User: How does this starting nanobody sit on its target, an ATP-binding protein from the Bacteroidota/Chlorobiota group?

Target: MKISRNISIRNRIEETVAVNNLVEETALEAGFLQKDVYDILIALDEILSNIVYYAYPNGKEGIIDIRIEMEGDDLTVSFIDEGIAFDPLAKADPDLAVPVEDREIGGLGIFIVKKLMNRVVYTREAGKNILVISKTKHGVNNGN

Nanobody: EVQLVESGGGLVQAGGSLRLSCVASGINVLISIMAWYRQPPGNERDWVATIVRGITLYADSVKGRFTVSRDNAKNTLYLQMNSLEPEDTATYYCWDRRHKIWGQGTLVTVSS

Backbone model:
């Protein structure tokens, strides 16, 4: 099965609902179990909120491009922004004493994403942050 | 609109138990990263526990005494606090990571 979908949003938290809906629809259409769809949505939500709140500092508006691809048993979601360089995987030590008022990205969120997803990869290229997450379908179908 | 409302605080003797509730609206607790924090009098808020899906995480100071859980049908987060100590005296806050929204807090006082 092969699916490819794209959506672009502004860096506003209320616009992330459209991405959630599209990813959820795509995952269900691709045959993911509901429990895996929930894991994908939580990871998606964490990543999008980090980009919305931190990639474009000082009230700067920006675009987040999301690519959703299904190939074989793997659903891959790519997040592309032109914000400040930020590797969420660098020094992702789960320091659970995250400051309550901060706008900084703590290690907790990416720790959870890594727990829920099969693959998480970050690249900075040509002025763009590119974050890729992948989830593999569970419960290989035995023909039922 | 996202809203979080804590309840269940009160006065309890050391060694006692309390259960706090956080009723959420405008979010689905089943798919949210949510946490309990506490603010002792005159101090900063400290992280207590986090829940997301089947993952629960606890501060070392509360491990084995506190349990975070949720009831998805009631869209409610719970904090069960056992073996309470005077050092647990604080205002307890429920927190939603995505929206960075706090509840109003519920006061827990643990007497000697």
């Amino acid at each position: 099965m092969k699916i490819s979908r794209n959506i672009s949003i502004r860096n506003r938290i209320e616009e992330t609902v459209a991405v959630n809906n599209l990813v959820e629809e795509t995952a269900l259409e691709a045959g993911f179990l509901q429990k895996d769809v929930y894991d994908i949505l939580i990871a998606l939500d964490e990543i999008l909120s980090n980009i919305v709140y931190y990639a474009y500092p000082n009230g700067k508006e920006g675009i987040i491009d999301i690519r959703i691809e299904m190939e074989g048993d793997d659903l891959t979601v790519s997040f592309i922004d032109e914000g400040i360089a930020f590797d969420p995987l660098a020094k992702a030590d789960p320091d659970l004493a995250v400051p309550v008022e901060d706008r900084e990205i703590g290690g907790l969120g990416i720790f959870i994403v890594k727990k829920l997803m099969n693959r998480v990869v970050y690249t900075r290229e040509a002025g763009k942050n590119i974050l890729v997450i992948s989830k593999t379908k569970h419960g290989v179908n035995n023909g039922n | 609109e996202v809203q979080l409302v804590e309840s269940g605080g009160g006065l309890v003797q050391a060694g006692g138990s309390l259960r706090l509730s956080c009723v959420a609206s405008g979010i689905n607790v089943l798919i949210s990263i949510m946490a309990w924090y506490r603010q002792p009098p005159g101090n900063e808020r400290d992280w207590v526990a986090t829940i997301v899906r089947g993952i629960t995480l606890y501060a070392d100071s509360v491990k084995g005494r506190f349990t975070v859980s949720r009831d998805n049908a009631k869209n409610t987060l719970y904090l069960q606090m056992n073996s309470l100590e005077p050092e647990d005296t604080a205002t307890y806050y429920c927190w939603d990571r995505r929206h960075k929204i706090w509840g109003q807090g519920t006061l827990v006082t643990v007497s000697s």

Advisor: All structures and binding outcomes here are computed, with none measured experimentally. Numbering runs sequentially along each chain, without an antibody scheme.

The binder lies across a mostly helical surface. Its Leu30 and Ile31 rest against target Tyr38, while Ile33 and Val52 meet target Ile42 and Ile112. Binder Arg53, Arg97 and Arg98 form salt bridges with target Asp39, Glu46 and Asp45, respectively.

User: Would swapping binder Arg53 to Tyr, Arg98 to Leu and Lys100 to Arg hurt its grip?

Advisor: Yes, predicted binding weakens greatly, with no reliable placement. Losing the bridges to target Asp39 and Asp45 may be responsible, but the swaps aren't separated.

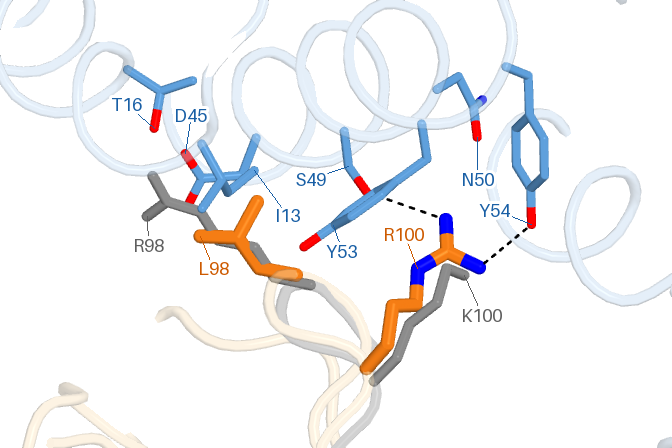
Arg98 to Leu and Lys100 to Arg near target Asp45 and Tyr53, with old side chains gray, new ones orange and target residues blue. The close-ups each come from a single predicted structure, whose polar contacts are dashed; the discussion ignores those that don't recur across predictions.

User: True or false: Arg98 to Glu binds about as well as the start?

Advisor: False; it is predicted to bind far worse, and its position becomes uncertain. Arg98 hydrogen-bonds to target Thr16 and pairs with Asp45, which would probably repel a glutamate.

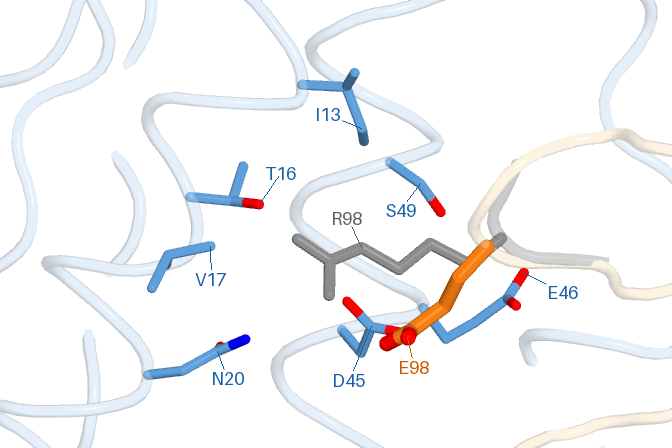
Arg98 to Glu, overlaid on the earlier pose, near target Thr16 and Asp45.

User: Would Leu30 to Tyr, Arg53 to Phe and Ile55 to Glu bind better or worse?

Advisor: Much worse, with no trustworthy predicted pose. Phe cannot replace Arg53's bridge to target Asp39, though disturbing Leu30's contact with target Tyr38, or Ile55's with Lys115, could also matter.

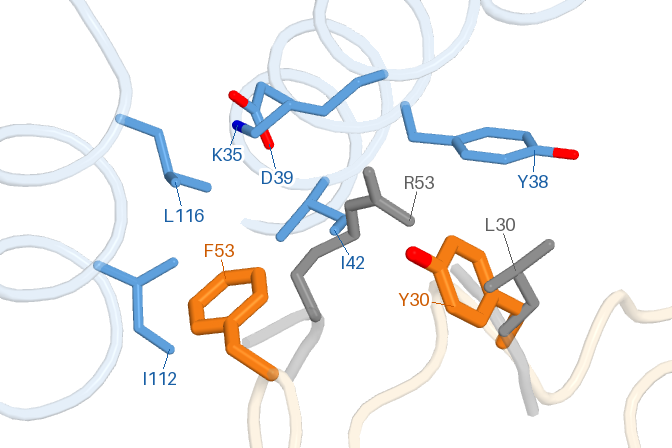
Arg53 to Phe and Leu30 to Tyr near target Tyr38 and Asp39.

User: Would Val52 to Ala weaken binding?

Advisor: No, predicted binding improves greatly. Ala gives up target Ile42 but keeps Ile112, which binder Ile55 now also reaches. The smaller side chain may let the loop settle closer. This becomes the working design.

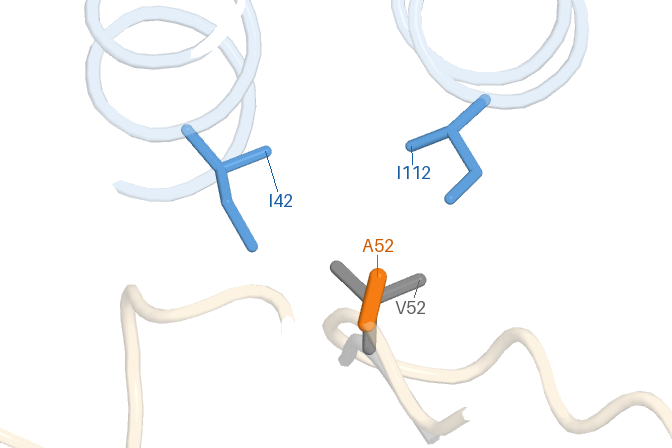
Val52 to Ala beside target Ile42 and Ile112.

User: Ile33 to Leu, Arg53 to His and Leu57 to Phe match the working design. True or false?

Advisor: False; the prediction is far worse, with no dependable pose. Mostly neutral His is probably a poor partner for target Asp39. The other swaps reshape binder contacts with target Ile42, Ile112, Leu108 and Phe111, so blame is unclear.

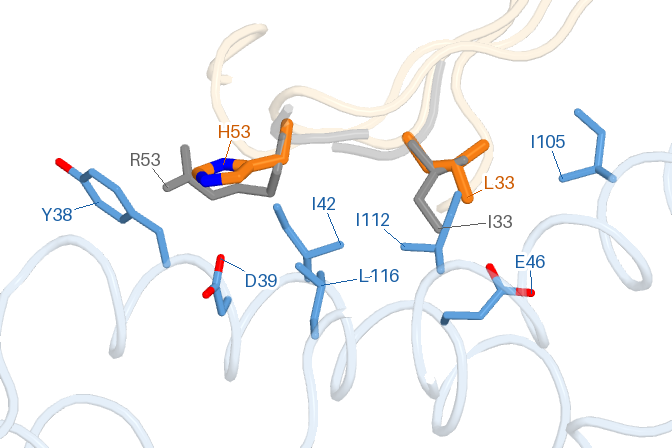
Arg53 to His and Ile33 to Leu near target Asp39, Ile42 and Glu46.

User: Is Ile55 to Trp better or worse?

Advisor: Far worse in the prediction, which cannot place it confidently. Ile55 nestles against target Ile112, Lys115 and Leu116, where Trp is probably too bulky.

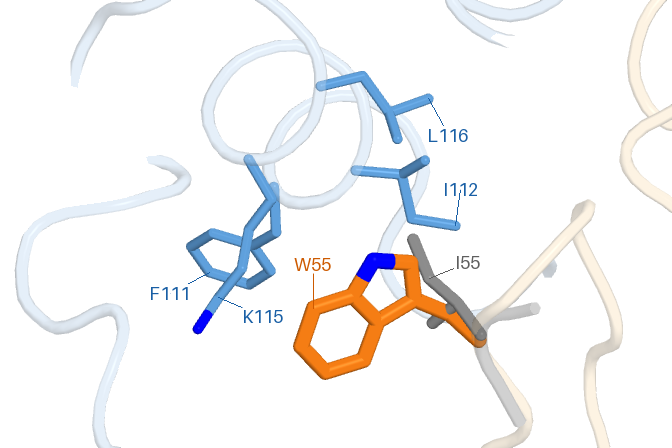
Ile55 to Trp beside target Ile112, Lys115 and Leu116.

User: Would Arg53 to Lys, Thr56 to Glu and Leu57 to Val hurt?

Advisor: No, binding is expected to improve, and all three carry forward. Lys53 keeps the bridge to target Asp39 and the hydrogen bond to Lys35's backbone, while lying closer against Asp39. Val57 keeps target Leu108 but loses Phe111, and binder position 56 has no lasting contact either way. No swap earns individual credit.

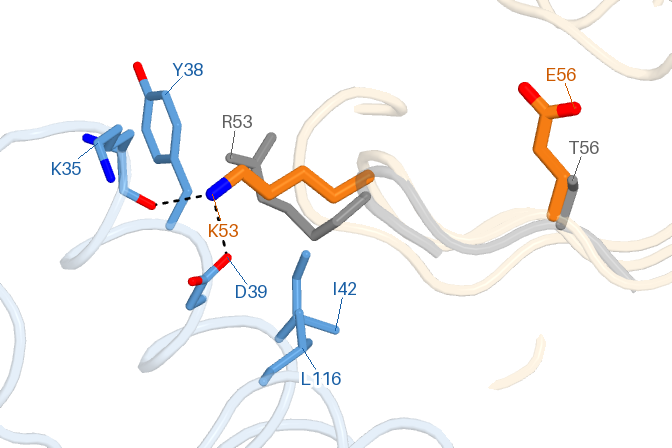
Arg53 to Lys and Thr56 to Glu, with target Lys35, Tyr38 and Asp39.

User: True or false: Leu30 to Ile, Trp95 to Tyr and Arg97 to Tyr leave binding about equal?

Advisor: False; predicted binding falls sharply. Both tyrosines meet target Ile105, but the bridge to Glu46 disappears, and Ile30 leaves Tyr38 to graze Ile42. Binder Arg98 and Lys100 also lose hydrogen bonds to target Tyr53 and Tyr54. The new hydrophobic contacts apparently cannot compensate.

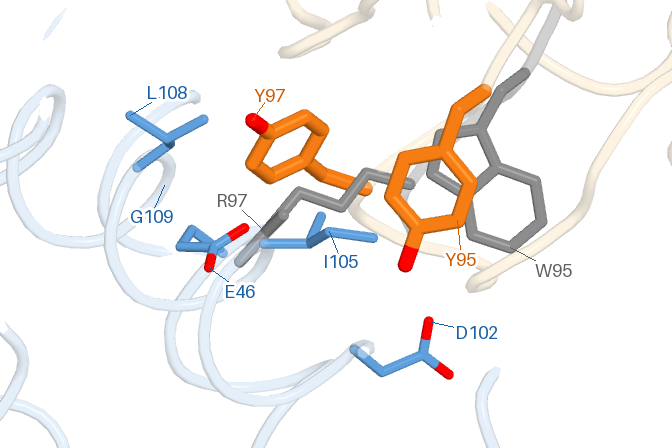
Arg97 to Tyr and Trp95 to Tyr near target Glu46 and Ile105.

User: Better or worse with Ile31 to Leu, Val57 to Met and Arg98 to Ala?

Advisor: Predicted to be much worse. Leu31 keeps target Tyr38, and Met57 adds Phe111 and Ile112. However, Ala98 loses the bridge to target Asp45, the hydrogen bonds to Thr16 and Tyr53, and contact with Ile13. That is the likeliest cause, though it isn't isolated.

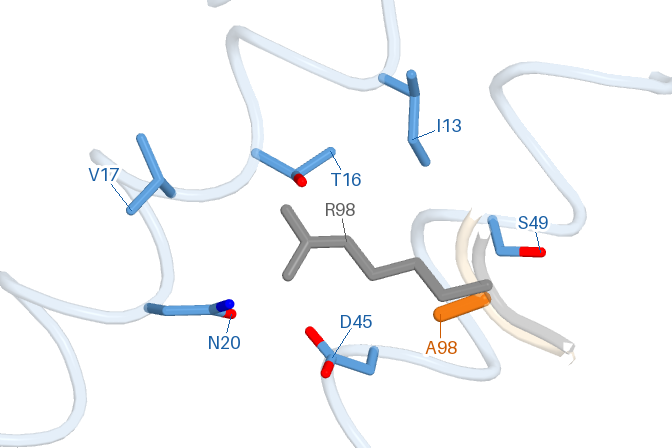
Arg98 to Ala near target Ile13, Thr16 and Asp45.

User: Would Lys100 to Val loosen the grip?

Advisor: Yes, the computed binding is weaker. Val still touches target Tyr53 but cannot make Lys's hydrogen bond to Tyr54. That loss may outweigh new contacts from binder Trp95 to target Ile105 and binder Arg97 to target Asn50.

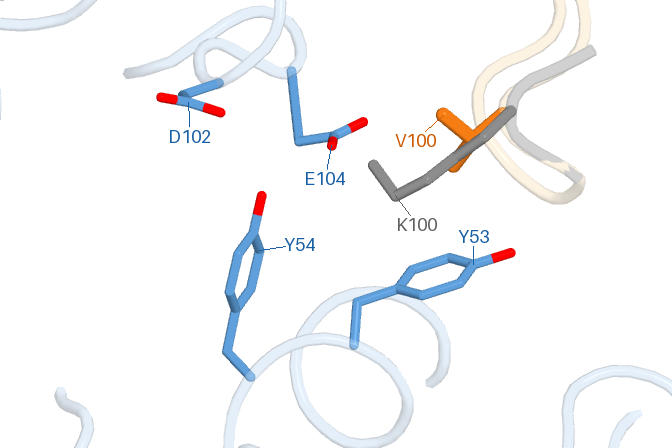
Lys100 to Val beside target Tyr53 and Tyr54.

User: Tyr58 to Val binds about equally. True or false?

Advisor: False; it is predicted to be far worse. Neither residue steadily touches the target, and binder Lys53's loss of close packing against target Asp39 hardly explains the drop. Tyr58 may support the binder's own loop.

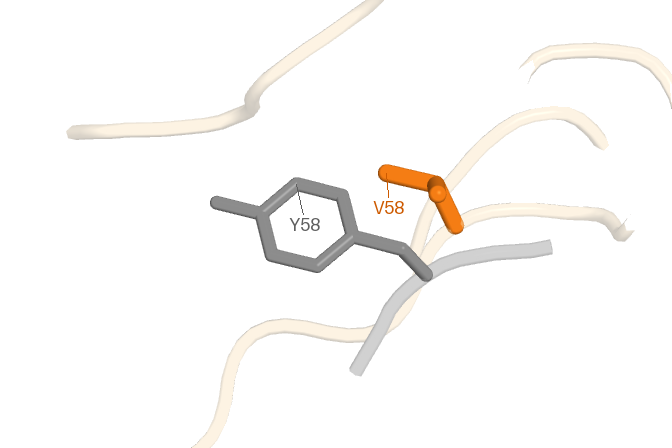
Tyr58 to Val, with no target residue near enough to draw.

User: Do Val57 to Ile, Tyr58 to Leu and Lys100 to Gln bind better or worse?

Advisor: Worse, by prediction. Ile57 adds target Phe111, and Gln100 preserves the hydrogen bond to Tyr54, but binder Thr50 and Arg97 lose packing against target Leu108 and Glu46. Removing Tyr58 or Lys100's charge could contribute.

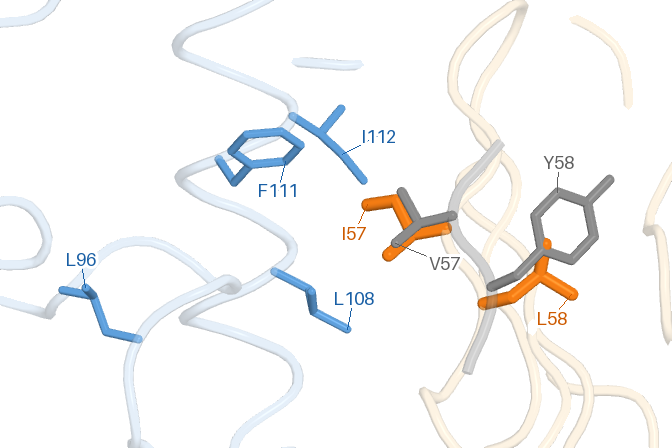
Val57 to Ile and Tyr58 to Leu, with target Leu108 and Phe111.

User: Would Ala52 to Met, Arg97 to Val and His99 to Tyr hurt?

Advisor: Yes, severely, with no credible predicted pose. Met may crowd target Ile112, and Val cannot pair with Glu46. Binder His99 only brushes target Tyr53, and the swaps' separate effects are unknown.

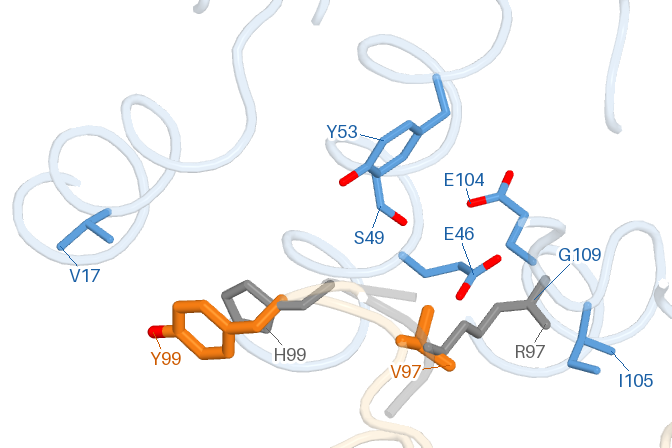
Arg97 to Val and His99 to Tyr near target Glu46 and Tyr53.

User: True or false: Arg98 to Lys binds about as well as the working design?

Advisor: False; it is predicted to bind better and becomes the working design. Lys keeps the same interactions with target Ile13, Thr16, Asp45 and Tyr53. Retaining the charge probably preserves the anchor, but the contacts don't explain the gain.

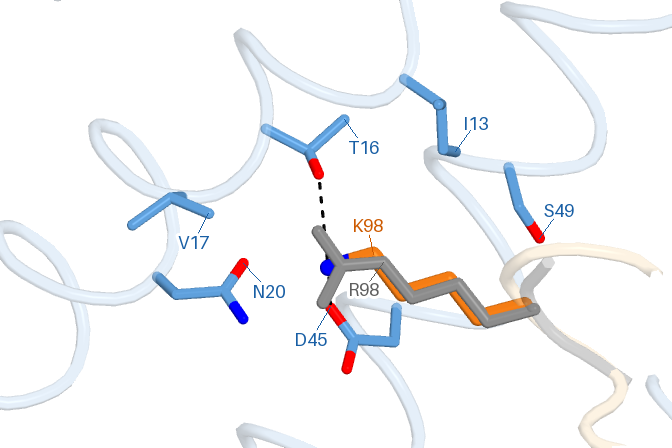
Arg98 to Lys near target Ile13, Thr16 and Asp45.

User: Is Leu30 to Pro better or worse?

Advisor: Much worse in the model. Pro loses target Tyr38, and the binder shifts: its Ile33 leaves target Ile42 and Glu46, and its Ala52 leaves Ile112, despite new contacts elsewhere. Proline's rigid backbone may distort the loop.

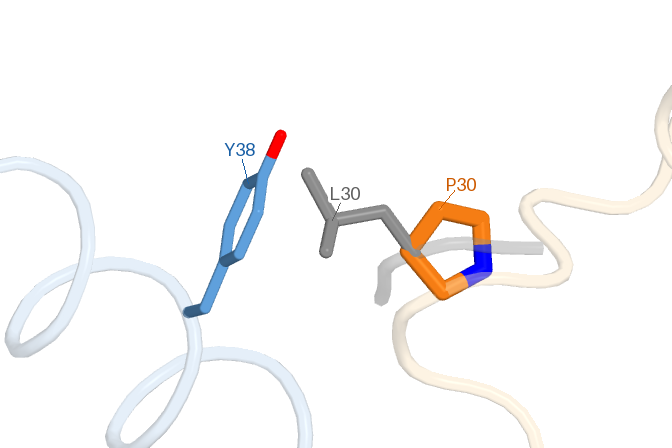
Leu30 to Pro beside target Tyr38.

User: Would Lys53 to Ile weaken binding?

Advisor: Yes, weaker binding is predicted. Ile still meets target Tyr38 and Ile42 but loses the Asp39 bridge and the hydrogen bond to Lys35's backbone. Binder Ala52 also leaves target Ile112. Hydrophobic contact alone seems insufficient here.

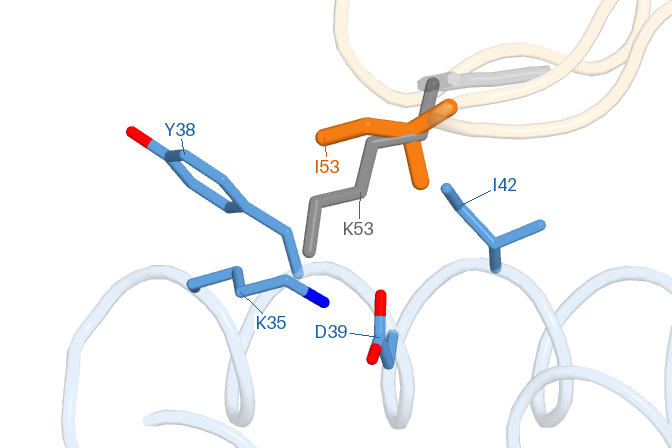
Lys53 to Ile near target Lys35, Tyr38, Asp39 and Ile42.

User: Which design comes out best overall?

Advisor: The one carrying Ala52, Lys53, Glu56, Val57 and Lys98. It has a confidently modelled interface and is predicted to bind far better than the start.

Its sequence: EVQLVESGGGLVQAGGSLRLSCVASGINVLISIMAWYRQPPGNERDWVATIAKGIEVYADSVKGRFTVSRDNAKNTLYLQMNSLEPEDTATYYCWDRKHKIWGQGTLVTVSS

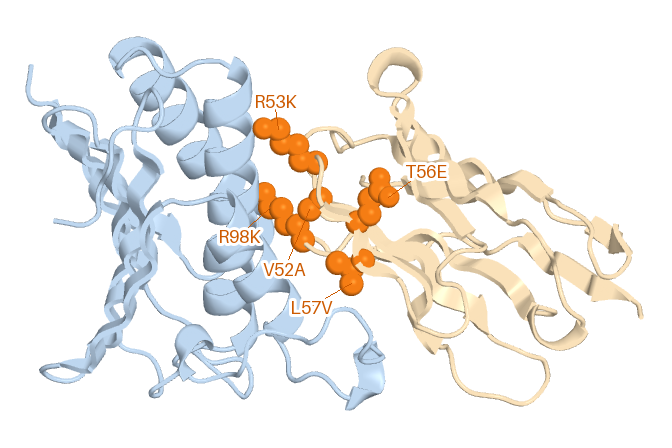
The final complex, with the target pale blue, the binder pale orange and changed side chains as orange spheres.

User: What does this target want from a binder?

Advisor: The predictions favor positive side chains facing its acidic residues: binder Lys53 at Asp39, Lys98 at Asp45 and Arg97 at Glu46, although position 97 changes only in combined steps. Binder Lys100 suits target Tyr53 and Tyr54.

They also favor modestly sized hydrophobic residues: binder Leu30 and Ile31 against target Tyr38, Ile33 against Ile42, Ala52 and Ile55 around Ile112, and Val57 against Leu108. Binder Tyr58 appears worth keeping despite its lack of steady contact.

They argue against neutralizing those positive charges, putting an acid at binder position 98, crowding position 55 with Trp, or placing Pro at position 30.